User: The target is an RxLR effector protein from the Brucella/Ochrobactrum group, or possibly one domain of it.

Target sequence: MRSTIMAAIMLAVTGTATAAEKPIDTYSARLSERDHYSSSGQRLTKVAGIVRQDRANVHQFGKVDAEDEKDKFFSSKDNRAKLENMLVNLRISPIDQATIINATPLIFVEVYPTYVIITLK

Starting minibinder: MTKKEKLEKFYKKLAKDYDYEIEESKEGVLVLAFHIENEEELEEIFKKLGIEKIENGNLYFSKGASKEIHENFSSAFVDNGNLYLGSLI

Structure prediction before any mutation:
């Protein structure tokens, strides 16, 4: 039925559920004001775009916020491009989405092979 | 009145004829949610708010959109049949 994998909104079930596996990477990041703009200056209003921009700023552009940790998985440009698909199968609550889009929250990200879990701190 | 109180009154006035909810996040975002019954209701709400479209996560206002509405919402999204608008307080 349900499992102890995640919060009820973020439950990913494709069959028999088990205890959560360990993530292949984890990091904390501040989704700062600059993370809300693309490299061309367009305002980003989708969670995946903002999270991807944060990792591009860290790994590609050297624009690191003080609270940002480095990660290994998203050091790859190809892996950063996967973020939108990695978020498709997991639901972020509407209030958390609105917070990411409109504010500068500190987030904790757990990376799994095909999806991520984002927790607002 | 505080900024939150002003915005909350604005949200209630804006949404009074619709099924809606208002929620504040811990990061200080006041969120207005419209519970959408069908596509025609969404189009009606867009017209009322002066929203021309939402494209690639960007909110585009009609030329005649109210200055008050335009100033209070920078983004919008639809999730699970609801329209969400937010503003930082």
């Amino acid at each position: 039925m349900r499992s102890t994998i995640m919060a009820a909104i973020m439950l990913a079930v494709t069959g028999t559920a088990t205890a959560a596996e360990k993530p292949i990477d984890t990091y904390s990041a501040r989704l700062s004001e600059r993370d809300h703009y693309s490299s061309s200056g367009q305002r980003l209003t989708k969670v995946a775009g903002i999270v991807r921009q944060d990792r591009a700023n860290v790994h590609q552009f050297g624009k690191v916020d003080a609270e940002d940790e480095k990660d290994k998985f998203f050091s790859s440009k190809d892996n950063r491009a996967k973020l939108e698909n990695m978020l498709v199968n997991l639901r972020i609550s509407p209030i958390d989405q609105a917070t990411i889009i409109n504010a500068t929250p500190l987030i904790f990200v757990e990376v799994y092979p095909t999806y991520v879990i984002i927790t607002l701190k | 009145m505080t900024k939150k109180e002003k915005l909350e009154k604005f949200y209630k006035k804006l949404a009074k004829d619709y099924d809606y909810e208002i929620e504040e996040s811990k990061e200080g975002v006041l969120v207005l949610a419209f519970h959408i019954e069908n596509e025609e209701e969404l189009e009606e709400i867009f017209k009322k708010l002066g929203i021309e479209k939402i494209e690639n996560g960007n909110l585009y206002f009609s030329k005649g959109a109210s200055k008050e509405i335009h100033e209070n919402f920078s983004s919008a999204f639809v999730d699970n049949g609801n329209l969400y608008l937010g503003s930082l307080i």

Expert: Every structure and outcome here is a computed prediction, with no experiment to confirm it.

User: How should the binder mutant E24→P/L88→F rank against the starting design?

Expert: Below it in predicted binding, so the start remains the current lead. Neither has a reliable placement on the target, which leaves no contacts to compare. Both mutations lie in strands, where proline can disrupt backbone hydrogen bonding, but their effects cannot be separated.

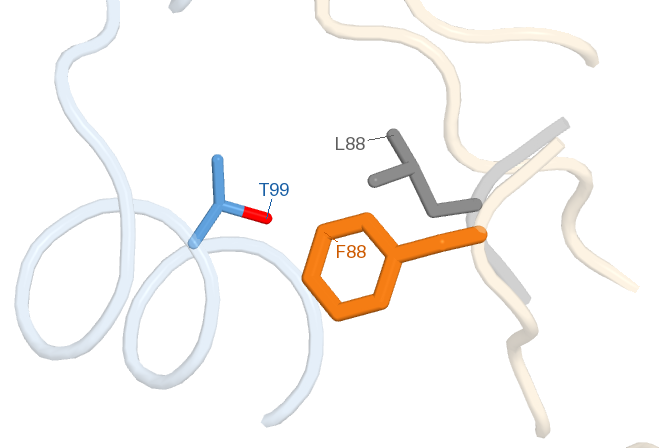
Binder L88→F near target T99, with the old binder laid onto the new pose, the old side chain gray, the new one orange and the target blue. Dashes in these pictures mark polar contacts in a single prediction; the text goes by what most predictions agree on, which may be fewer bonds.

User: Is N56→D harmful or helpful?

Expert: Neither, the prediction suggests, and the current lead stays. A neutral amide in a binder loop becomes a similarly sized acid, and the binding pose is uncertain with either.

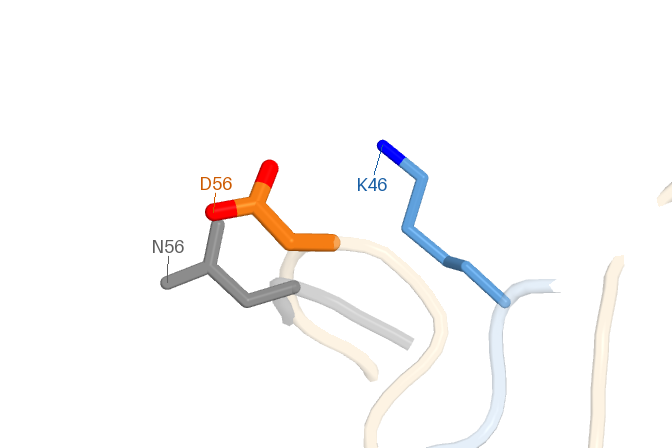
Binder N56→D with target K46.

User: What does V29→K do to the strength of the complex?

Expert: It is predicted to weaken it, and is dropped. The binder's second strand trades a compact hydrophobic residue for a long, charged one. Losing valine's preference for strands may matter, though there are no dependable contacts to consult.

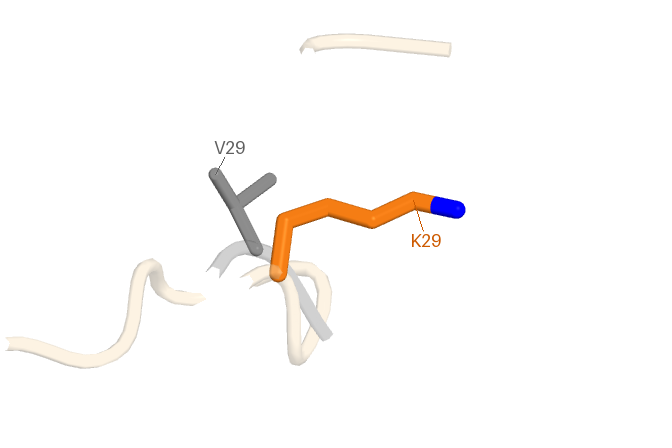
Binder V29→K, with the old binder laid onto the new pose and no target residue close enough to draw.

User: Where does D79→L rank against the current lead?

Expert: Lower in modelled binding, so D79 stays. Leucine removes a charge and a hydrogen-bonding group from the binder's fifth strand, but the pose is too uncertain to identify a lost partner.

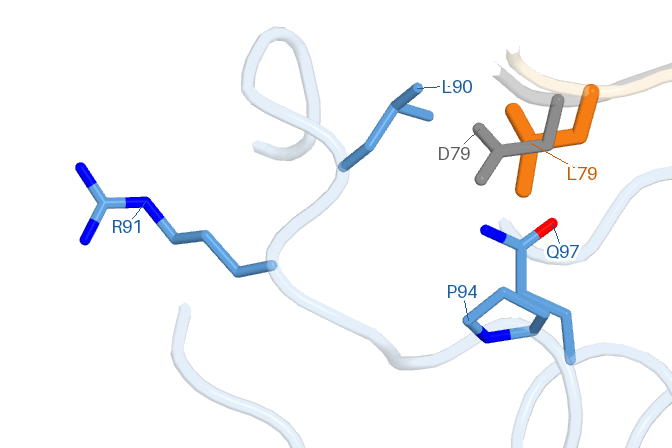
Binder D79→L with target L90, R91, P94 and Q97.

User: Does G86→F help or harm?

Expert: It apparently harms predicted binding, so glycine is kept. A bulky ring could crowd its neighbours on the binder's sixth strand, although that is a guess with neither design convincingly docked.

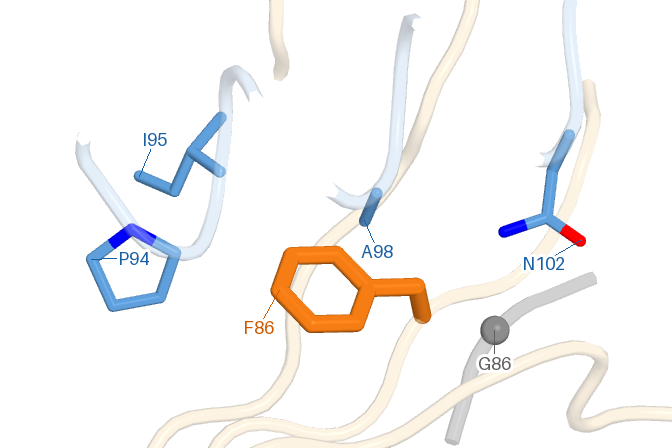
Binder G86→F with target P94, I95, A98 and N102.

User: How does E24→K affect the strength of the complex?

Expert: It weakens the modelled complex and is set aside. The mutation reverses a charge on the binder's first strand, with no trustworthy contacts to explain the loss.

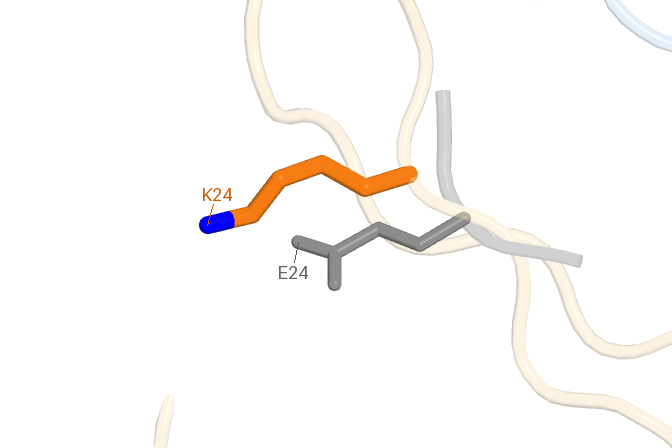
Binder E24→K, with no target residue near enough to show.

User: How should Y84→A/L88→T be ranked?

Expert: Below the current lead in predicted binding, so neither mutation is kept. The binder's sixth strand loses an aromatic ring and swaps a leucine for a smaller, polar residue. The pose stays unresolved, and neither change can be blamed alone.

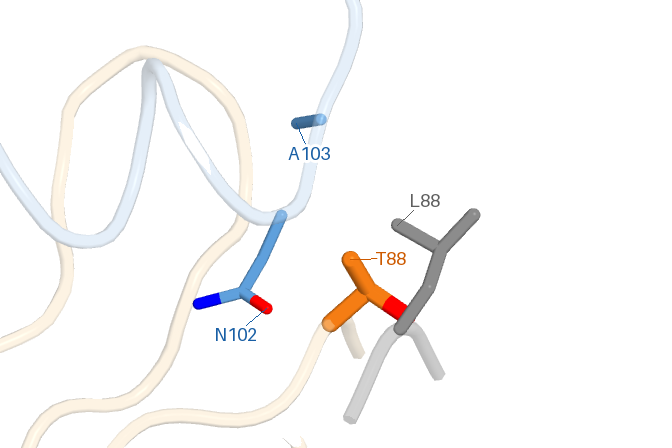
Binder L88→T with target N102 and A103.

User: Is S25→Y/N56→E helpful or harmful?

Expert: Harmful, by the prediction, and the pair is discarded. It adds a large ring to the binder's first strand and an acid to a loop. Without a settled pose, contacts cannot say which matters.

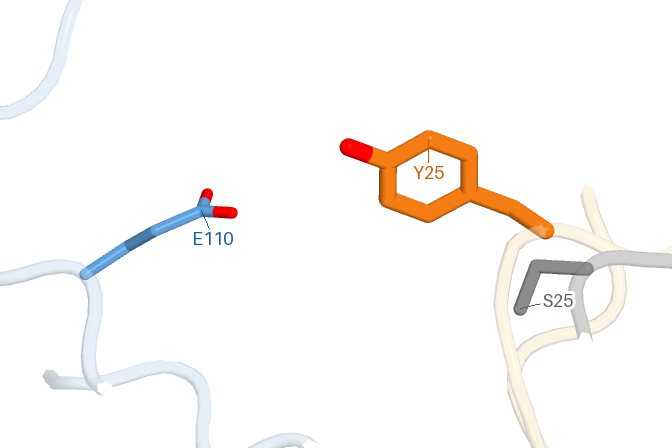
Binder S25→Y near target E110, with the old binder laid onto the new pose.

User: What does E24→R do to binding strength?

Expert: It is expected to reduce it, so E24 stays. Contacts again offer no explanation. Proline, lysine and arginine all remove this binder position's negative charge, which may therefore be useful, although proline comes with a second mutation.

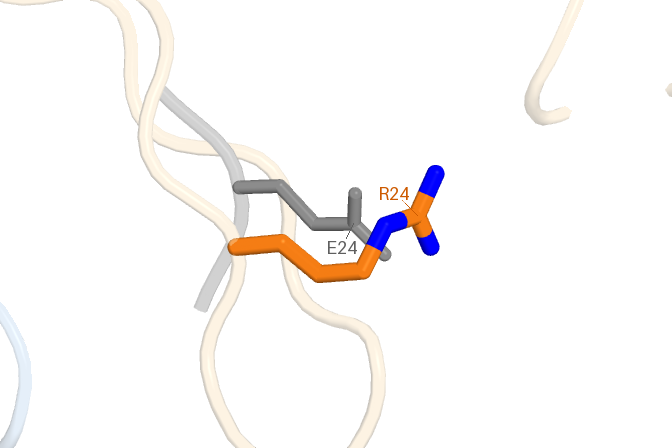
Binder E24→R, with no target residue close enough to draw.

User: Where does Y84→M stand against the current lead?

Expert: Beneath it in computed binding, so the starting design still leads. Flexible methionine, like alanine, lacks tyrosine's ring and hydroxyl. The binder's sixth strand may benefit from those, but no reliable pose shows how.

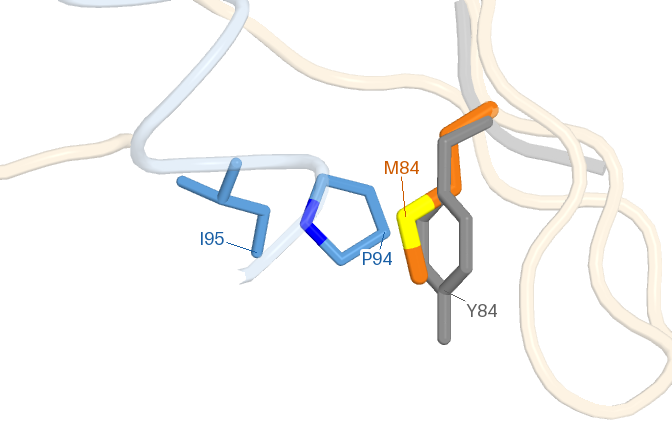
Binder Y84→M near target P94 and I95, with the old binder laid onto the new pose.

User: Is I54→S/S75→T harmful or helpful?

Expert: Very helpful, according to the prediction, and this mutant becomes the current lead. The previously uncertain binder now has a well-defined placement. Its T75, on the fifth strand, rests against target loop residues R43 and T45, while S54, on the third, just grazes target Q42.

Threonine adds a methyl group for packing and suits strands, and a small polar serine may fit beside glutamine better than isoleucine does. Either mutation or both could account for the large gain.

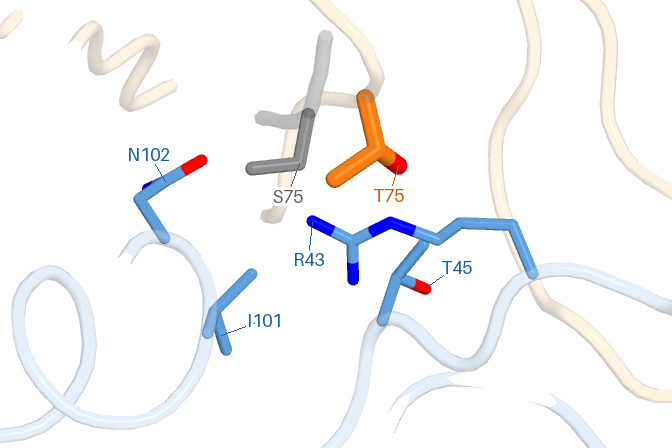
Binder S75→T with target R43, T45, I101 and N102.

User: What does F77→L do to the strength of this complex?

Expert: It sharply weakens it in the prediction, so F77 stays. In the current lead, this ring on the binder's fifth strand lies against Q97, A98 and I101 of a target helix. With leucine, the binder no longer has a dependable pose. Hydrophobicity alone seems insufficient, perhaps because a broad, flat ring covers the surface around the small A98 better.

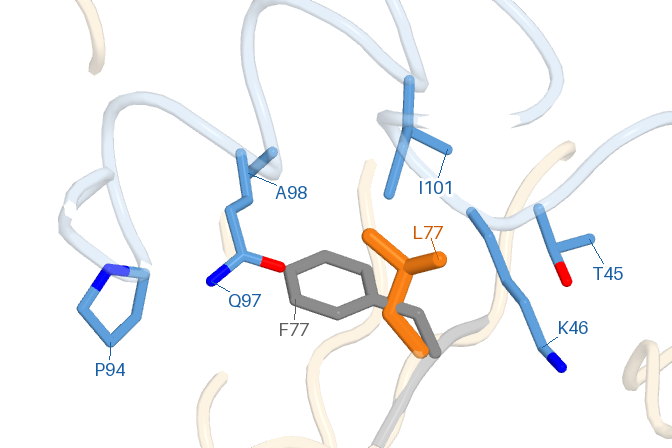
Binder F77→L laid onto the earlier design's pose, with target T45, K46, P94, Q97, A98 and I101.

User: How should D79→Y rank against the current lead?

Expert: About level in predicted binding, and it is not adopted. Binder D79 hydrogen-bonds to target Q97, whereas tyrosine packs against target L90, P94 and Q97. Elsewhere, binder S25 loses its contact with target I95. The new packing may just offset those losses. The earlier leucine mutant comes from a design with no settled pose, so it is not directly comparable.

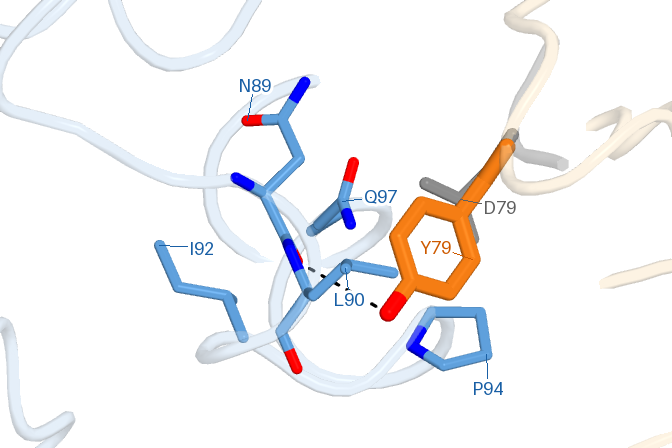
Binder D79→Y with target N89, L90, I92, P94 and Q97.

User: Does N56→D harm or help when made in the current lead?

Expert: It apparently helps modelled binding, and the mutant takes over as the current lead. This binder loop position exchanges a hydrogen bond to target Q42 for a backbone hydrogen bond with target K46. Aspartate's negative charge may also suit the nearby lysine.

Other contacts shift too. Binder T75 leaves target R43, settles against I101 and hydrogen-bonds to N102. Binder N58 gains packing with target Q42 but loses a hydrogen bond to T45, and binder S74 loses its bond to target R43. Since the same mutation is neutral in the starting design, its benefit probably depends on the pose that comes with I54→S/S75→T.

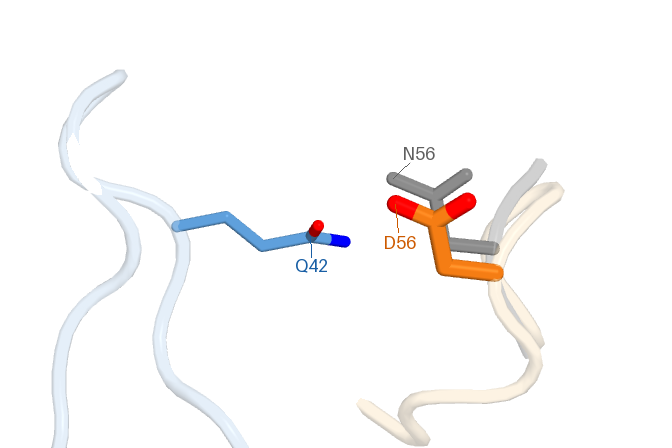
Binder N56→D with target Q42.

User: How does F73→K change the strength of the complex?

Expert: It is predicted to strengthen it, and is carried into the current lead. Neither residue at this binder loop position touches the target consistently, and binder N58 loses its packing with target Q42, so the contacts do not explain the gain. Lysine may simply suit a solvent-facing spot better than phenylalanine.

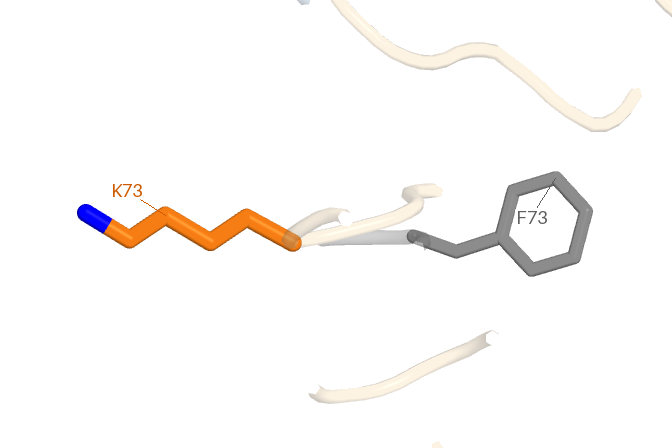
Binder F73→K, with no target residue near enough to show.

User: Where does E27→G rank?

Expert: Roughly level with the current lead in computed binding, so E27 stays. This binder loop glutamate leans on target T99, while glycine only brushes T99 and A103. Binder L88 gains packing against target A103, which may compensate.

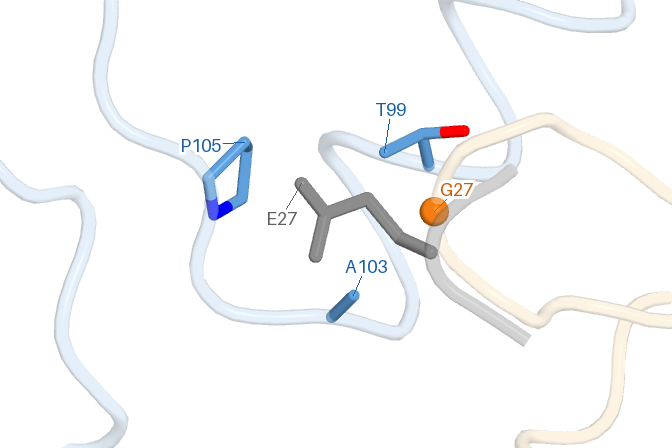
Binder E27→G with target T99, A103 and P105.

User: Which design is best overall?

Expert: The one carrying I54→S/N56→D/F73→K/S75→T. Its predicted binding is far better than the starting design's, and its interface is modelled with confidence.

Final sequence: MTKKEKLEKFYKKLAKDYDYEIEESKEGVLVLAFHIENEEELEEIFKKLGIEKSEDGNLYFSKGASKEIHENKSTAFVDNGNLYLGSLI

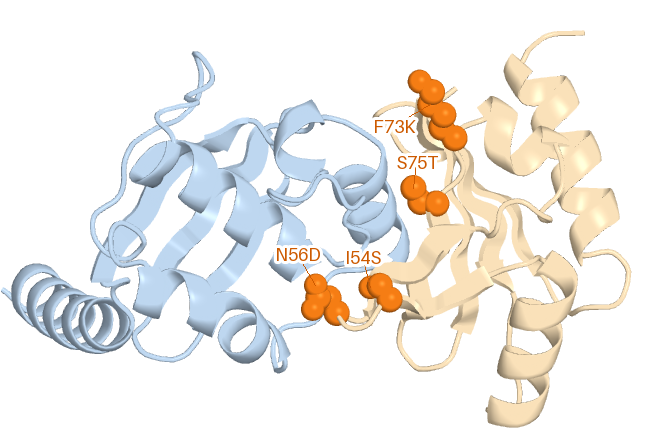
The whole final complex, with the target pale blue, the binder pale orange and the side chains that differ from the start as orange spheres.

User: What does this target want from a binder?

Expert: The predictions favor a face of strands that covers the target helix from P94 to N102. Binder F77 has the clearest support, with its aromatic ring against target P94, Q97, A98 and I101. Compact hydrophobic residues extend that surface: binder V29 meets target A98 and N102, and V31 meets target I95 and A98. Binder Y84 covers target P94, while E23 and S25 lie against target I95. Short polar side chains add hydrogen bonds, from binder S25 to target T99, T75 to target N102 and D79 to target Q97.

Along the target's Q42 to K46 loop, the favored design uses small polar residues and backbone interactions. Binder S54 hydrogen-bonds to target Q42, and N58 packs against target L44 and bonds to the backbone of T45. Binder D56 and L59 make backbone hydrogen bonds with target K46 and T45, respectively.

The predictions favor keeping binder S54 and T75 together, with aspartate at 56 and lysine at 73. Once the pose is established, they tolerate tyrosine at 79 or glycine at 27 without gain. They argue most clearly against shrinking F77 to leucine. With less structural support, they also disfavor a positive charge at binder position 24 or 29, leucine at 79, methionine at 84 and phenylalanine at 86.